# Interface edits in a minibinder against a bacterial 8-oxo-dGTP diphosphatase

The target was a bacterial 8-oxo-dGTP diphosphatase.

Target sequence: MKPTLNVVAGIIWRNEHYLAVERPEGANMAGWWEFPGGKIEESETAEQALVRELQEELGITPQKFSFWQEVSHIYDDFTVQLHFYHVREFSGEVQALEQQKMEWIDPNHTVSLPFLPADIPIVEALHL

Starting binder sequence: QLSKADRYLLRVFKEFIERAEKPGDEKIREEYYSEIKYYLEERFGIDFEDFKNKSVKEQLDALSAVQ

This is the structural model for those sequences.
Amino acid sequence: MKPTLNVVAGIIWRNEHYLAVERPEGANMAGWWEFPGGKIEESETAEQALVRELQEELGITPQKFSFWQEVSHIYDDFTVQLHFYHVREFSGEVQALEQQKMEWIDPNHTVSLPFLPADIPIVEALHL
Amino acid sequence: QLSKADRYLLRVFKEFIERAEKPGDEKIREEYYSEIKYYLEERFGIDFEDFKNKSVKEQLDALSAVQ
């Protein structure tokens, strides 16, 4: 039976645009685009993990956020369960603390960034 | 006919293949293949072992032929 990795991801809104980040050089899948987030540690809730990850990666603290949906991505030897949250308000200035590229995306425009496959259904849902 | 999400996935898979073409990056290529395997098999009906054994050009052609 395959282990499951639980991951939290934030759909971070500013001025009707959401934030996408490029995985930094040296990381697994470097150069591919995703929503900011990371692994939920055994001692945390998904919400605690969201706050921690966004502080670490972007220097922001989410203040209004809510669960939206989950998706699964299946690999040969494990499954990733992604927990997506809308982040409607945050404090701090967004910074590339991992030196990652970032793009603010208008969901009313066609997007062509090479998102990781697991994120593509979320991207398509946001652009409906 | 293919959905918008399917067309997006196929475009991204071509990008995976193109980026994996770089010499000396076998570990990166295996990483990319693991990312797309279940989509190729379960969503697009492409046999993964057959696909993996194709040349890069043949892989790109196979992805372009999904309709």

All structures were computed rather than measured, as was every gain, loss or lack of change in binding.

## Trial 1: A5N

The A5N variant was predicted to bind far more weakly than the starting sequence, which served as the initial working design. Ala5, in the binder's first helix, had rested against target Glu124. The variant could not be placed reliably on the target, so its contacts were unknown. One possible reason was that a polar amide fitted poorly where a methyl group had sat. The edit was discarded.

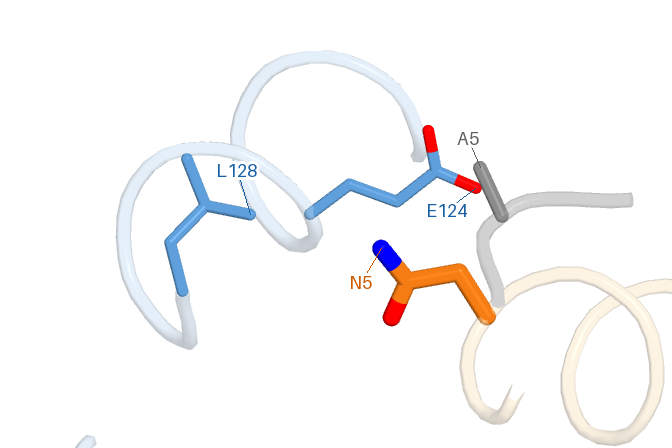
A5N is shown with the old side chain in gray, the new one in orange, and target Glu124 and Leu128 in blue. These views use one predicted model apiece and draw its polar contacts as dashes; a bond that most other predictions lack is treated as absent in the text.

## Trial 2: F16I and E31A

In comparison to the working design, the binder carrying F16I and E31A showed a large loss of predicted affinity. Phe16, in the first helix, had packed against target Met29, Trp32 and Pro117. Glu31, in the second, had touched target Asn28 and Met29 and hydrogen-bonded to the Met29 backbone. No dependable bound arrangement emerged, and the loss could not be assigned to either edit. Neither was kept.

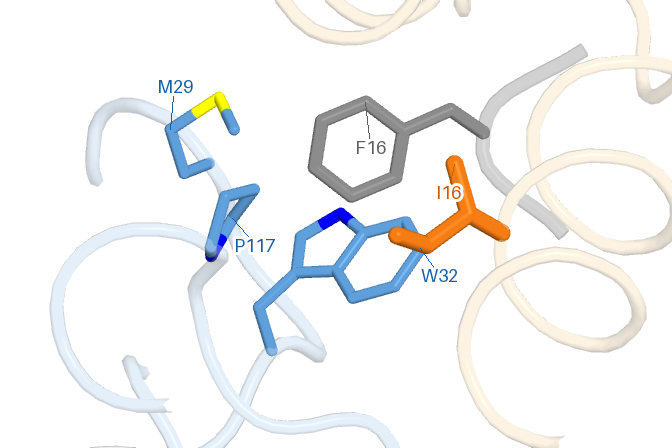
F16I is shown beside target Met29, Trp32 and Pro117.

## Trial 3: E31R

With E31R, computed affinity fell far below that of the working design. The variant's position on the target was uncertain, leaving only the old contacts as a guide. Glutamate can accept a hydrogen bond from a backbone amide, whereas the longer, positive arginine side chain is a donor. The edit may therefore have broken the link to the backbone of target Met29, and the binder retained Glu31.

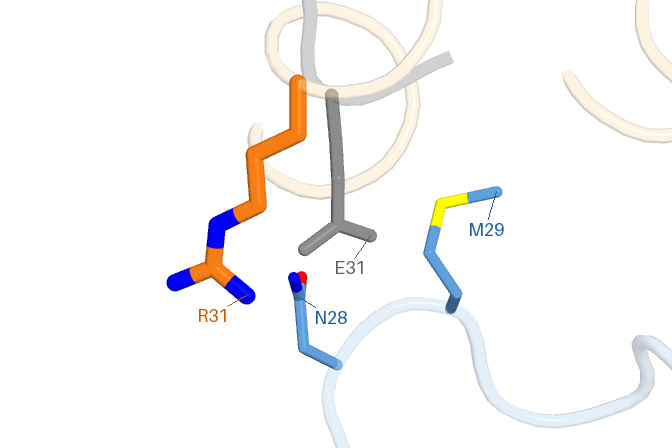
E31R is overlaid on the earlier design's pose, near target Asn28 and Met29.

## Trial 4: Y8E

The Y8E variant underperformed the working design in modelled binding. Tyr8, in the first helix, had lain against target Val111, Ile120 and Glu124 and hydrogen-bonded to the backbone of Leu113. Glu8 preserved only the packing on Ile120 and put a negative charge near that of Glu124. Binder Glu31 also stopped packing against target Met29. Reduced nonpolar coverage, the missing hydrogen bond and charge repulsion probably all contributed. The edit was dropped.

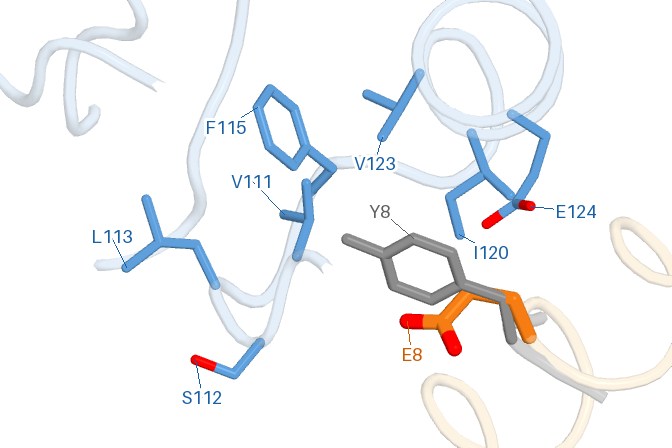
Y8E is shown among target residues including Val111, Leu113, Ile120 and Glu124.

## Trial 5: E15N

Compared with the working design, the binder carrying E15N suffered a steep loss of predicted affinity. Glu15, in the first helix, had leaned on target Trp32, presumably through its methylene groups. No trustworthy complex was obtained for the variant, but the shorter asparagine may have offered too little nonpolar surface within reach of the indole ring. The working design was unchanged.

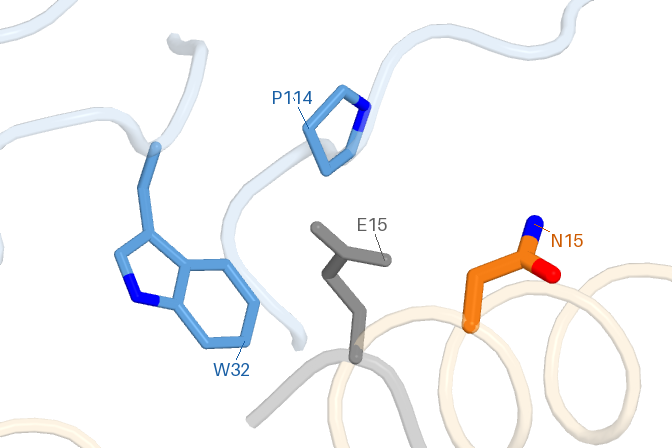
E15N is shown with target Trp32 and Pro114.

## Trial 6: E15M

The edit E15M raised computed affinity relative to the working design. Binder Met15 maintained the contact that glutamate had made with target Trp32 and also reached Pro114. A long, flexible, uncharged side chain plausibly suited these rings because it could cover them without pulling a charged group away from water. E15M was carried forward into the working design.

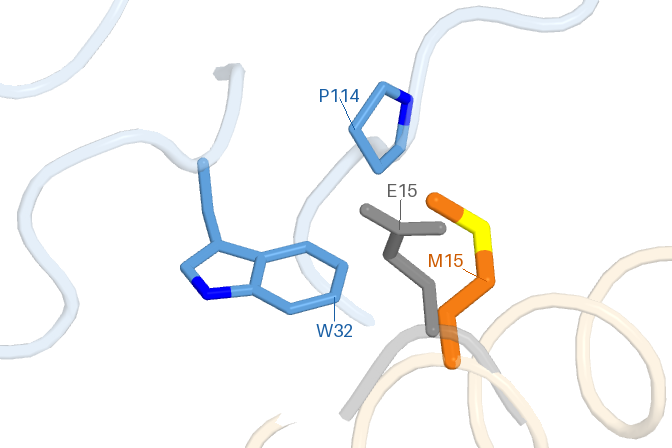
E15M is shown with target Trp32 and Pro114.

## Trial 7: E35M

Predicted binding of the E35M variant fell far short of the working design's. Glu35, in the second helix, had packed against target Met29 and Tyr75 and formed hydrogen bonds with His73 and Tyr75. Met35 kept the packing and added target Pro117, but made none of those bonds. Elsewhere, binder Tyr8 gained contact with target Val123, while binder Lys37 ceased to pack against target Asp76. Extra nonpolar contact apparently could not replace the polar interactions here, and the edit was rejected.

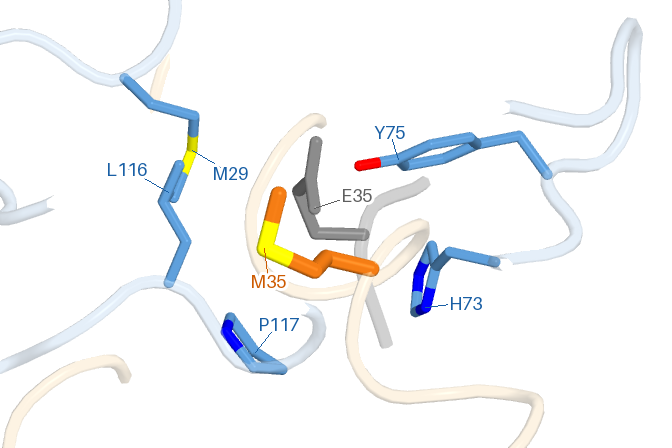
E35M is shown with target Met29, His73, Tyr75, Leu116 and Pro117.

## Trial 8: F16M

In comparison to the working design, the binder carrying F16M showed a gain in predicted affinity. In the first helix, Met16 still met target Trp32 and Pro117 but lacked the phenylalanine's contact with Met29. Binder Met15 also lost contact with target Trp32, and binder Glu35 lost a backbone hydrogen bond with target His73. These losses did not explain the improvement, although a flexible side chain may have fitted against Trp32 and Pro117 more comfortably than a rigid ring. F16M joined E15M in the working design.

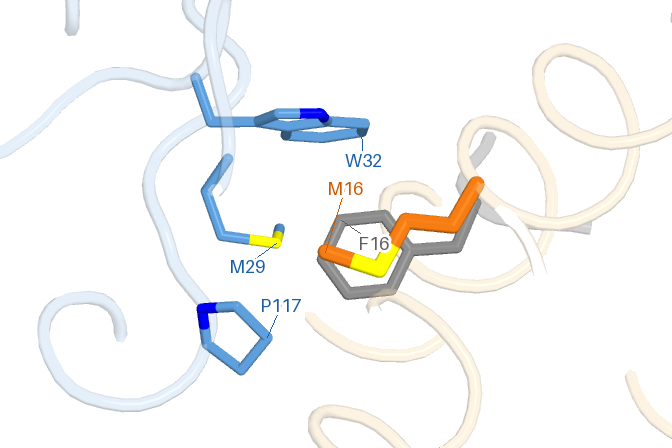
F16M is shown beside target Met29, Trp32 and Pro117.

## Trial 9: E31M and E35N

With E31M and E35N together in the second helix, expected affinity was sharply lowered relative to the working design. Met31 touched target Asn28 and Met29 but lacked the glutamate's hydrogen bond to the Met29 backbone. Asn35 still hydrogen-bonded to target Tyr75, while exchanging contact with Met29 for Pro117. Binder Lys37 no longer packed against target Asp76, and binder Tyr39 lost its hydrogen bond to target His73. A weakened polar network was a plausible cause, though the effects of the two edits could not be separated. Both were discarded.

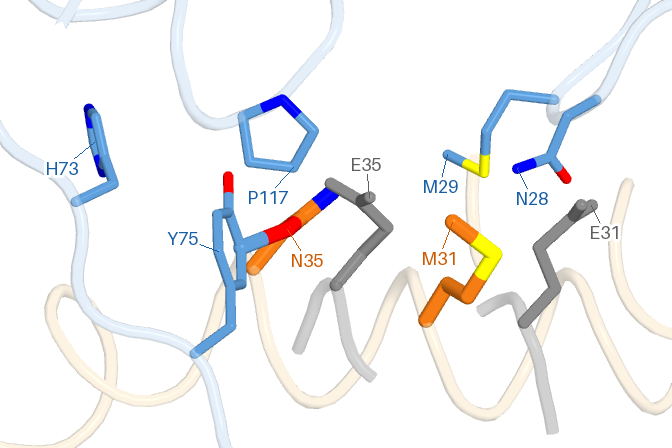
E31M and E35N are shown with target Asn28, Met29, His73, Tyr75 and Pro117.

## Trial 10: A5V and P23E

The variant with A5V and P23E outperformed the working design in predicted binding. Val5 retained the alanine's contact with target Glu124 and extended to Pro121, a nonpolar neighbour suited to its methyl groups. Position 23, at the far end of the same helix, made no lasting target contact as either proline or glutamate. Binder Met15 regained contact with target Trp32. The gain could have reflected better packing by valine, an effect of proline removal on the helix, or both. The two edits were carried forward together.

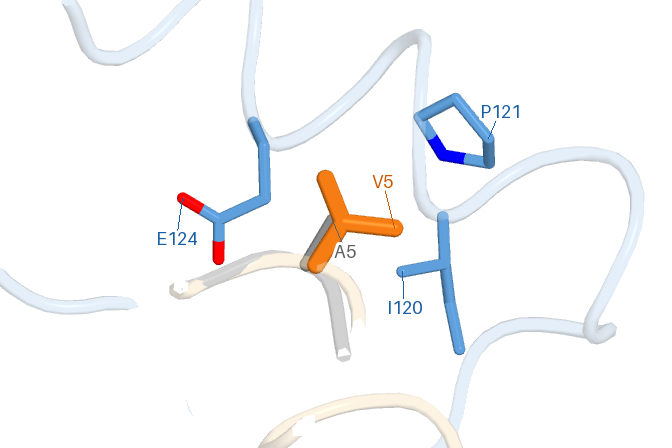
A5V is shown near target Ile120, Pro121 and Glu124.

## Trial 11: Y8I and R19V

Set against the working design, the binder carrying Y8I and R19V in its first helix showed a loss of computed affinity. Ile8 stayed against target Ile120 and Glu124 but lacked the tyrosine's contact with Val111 and its bond to the Leu113 backbone. Val19 did not reach target Trp32 as arginine had. Binder Lys4 gained a salt bridge with target Glu124, while binder Met15 and Glu31 lost their packing on target Pro114 and Met29, respectively. Shortening either side chain could have caused the decline, and neither edit was retained.

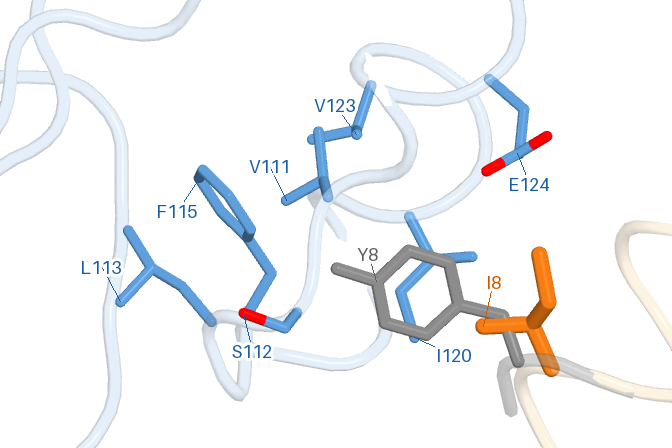
Y8I is shown among target residues including Val111, Leu113, Ile120 and Glu124.

## Trial 12: Y39D

The edit Y39D neither raised nor lowered predicted affinity appreciably relative to the working design. Tyr39, in the second helix, had packed against target His73 and Pro117 and hydrogen-bonded to His73. Asp39 only grazed those residues, while binder Val12 picked up contact with target Pro117. The tyrosine's interactions thus seemed dispensable, or were offset by the new packing. The working design kept Tyr39.

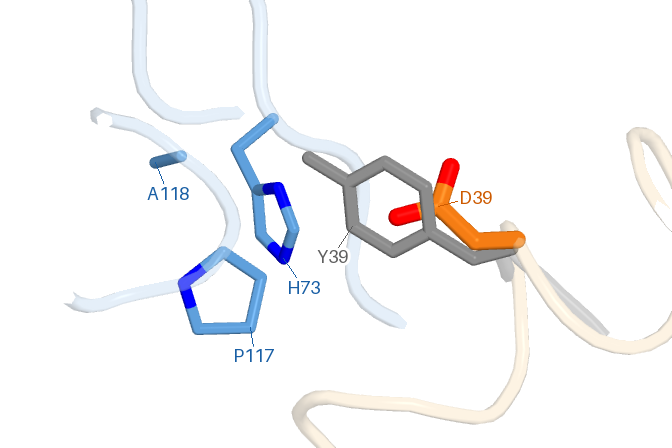
Y39D is shown with target His73, Pro117 and Ala118.

## Trial 13: E31F and Y32R

In modelled binding, the variant with E31F and Y32R trailed the working design by a wide margin. Both second-helix positions kept their packing partners, with Phe31 on target Asn28 and Met29, and Arg32 on target Met29 and Trp32. However, the hydrogen bonds from binder Glu31 to the Met29 backbone and from binder Tyr32 to target Trp32 disappeared. Target Met29 also gained contact with binder Met16 and lost it with binder Glu35. The missing bonds or the shift toward positive charge may have mattered, but neither edit was tested alone. Both were dropped.

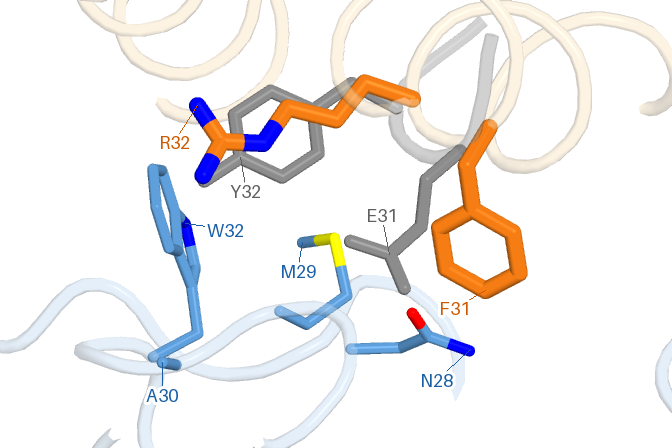
E31F and Y32R are shown with target Asn28, Met29, Ala30 and Trp32.

## Trial 14: K37M and Y38A

Compared with the working design, the binder carrying K37M and Y38A showed a large drop in expected affinity. In the second helix, Lys37 had formed a salt bridge with target Asp76, and Tyr38 had rested on target Ile74. Neither replacement engaged the target consistently, as methionine lacks the charge and alanine the reach. The binder probably lost its hold on this stretch of strand and loop, though each edit's share was unresolved. The pair was rejected.

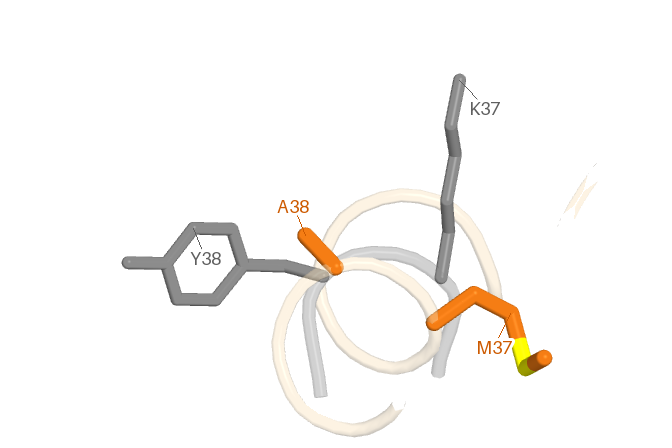
K37M and Y38A are shown with the old binder overlaid on the new pose and no target residue near enough to draw.

## Trial 15: Y32I

With Y32I, computed affinity stayed about level with that of the working design. Binder Ile32 remained against target Met29 but gave up the tyrosine's packing and hydrogen bond with target Trp32. Binder Met16 began to pack against Met29, while binder Glu31 ceased to. The result suggested that nonpolar contact with Met29 could suffice at this second-helix position and that the bond to Trp32 was not essential. The edit was not adopted.

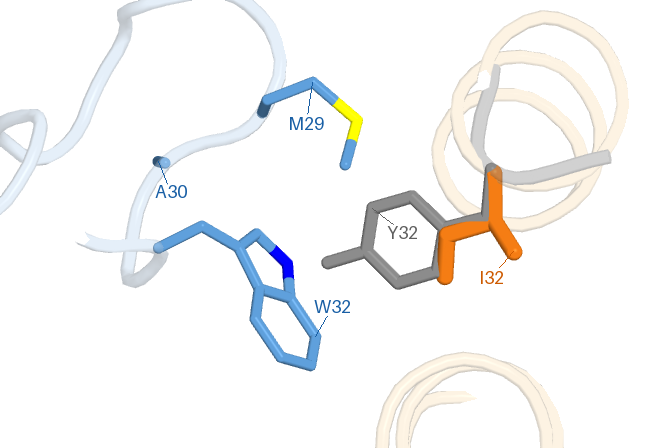
Y32I is shown beside target Met29, Ala30 and Trp32.

## Trial 16: K4F and M15R

The variant with K4F and M15R was predicted to bind much less well than the working design. In the first helix, Phe4 packed against target Glu124, which lysine had only brushed, and Arg15 touched target Trp32 and Pro114 just as methionine had. The contacts therefore did not account for the loss. Removing a positive charge near Glu124 or introducing one beside the nonpolar rings might have been costly. Neither edit was kept.

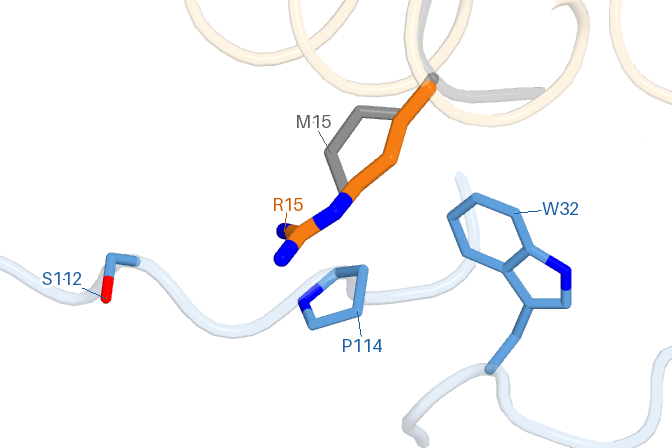
M15R is shown with target Trp32, Ser112 and Pro114.

## Final design

The best design overall was the one formed in trial 10. It carried A5V, E15M, F16M and P23E, and its predicted binding was far better than that of the starting sequence, with a confidently modelled interface.

Final binder sequence: QLSKVDRYLLRVFKMMIERAEKEGDEKIREEYYSEIKYYLEERFGIDFEDFKNKSVKEQLDALSAVQ

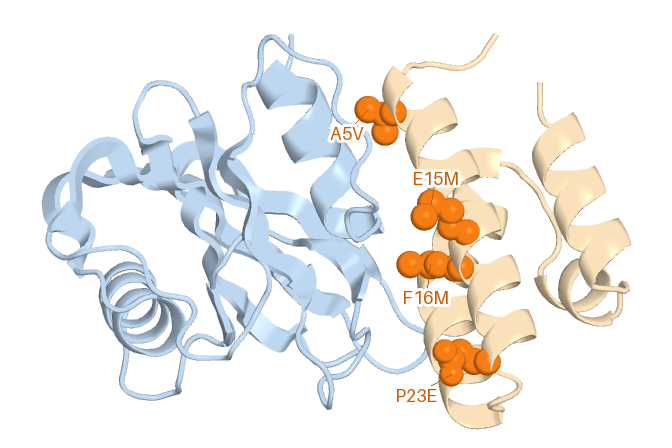
The final complex is shown with the target in pale blue, the binder in pale orange, and the side chains that differ from the start as orange spheres.

## What this target wants from a binder

Along the binder's first helix, the predictions favored nonpolar coverage of target Trp32, Pro114, Pro117, Ile120 and Pro121. Methionine at binder positions 15 and 16 had the clearest support, since each helped as a single edit, whereas Val5 was favored only in company with Glu23. Tyr8 combined broad packing with a hydrogen bond to the target backbone. Binder Leu9, Val12, Phe13 and Arg19 added further packing, and Arg11 bonded to the backbone of target Ser112, but none of these was tested individually.

Along the second helix, the predictions favored keeping polar partners: binder Glu31 for the backbone of target Met29, and binder Glu35 for target His73 and Tyr75. Binder Lys37 and Tyr38, facing target Asp76 and Ile74, were supported as a pair. Binder positions 32 and 39 were more permissive, tolerating isoleucine and aspartate, respectively, so not every modelled hydrogen bond was needed.

The predictions argued against asparagine at binder positions 5 and 15, glutamate at 8, arginine at 31 and methionine at 35. Overall, they favored adding nonpolar side chains where the target presented tryptophan and proline rings, while preserving the binder's charged residues opposite the target's polar loop and strand groups.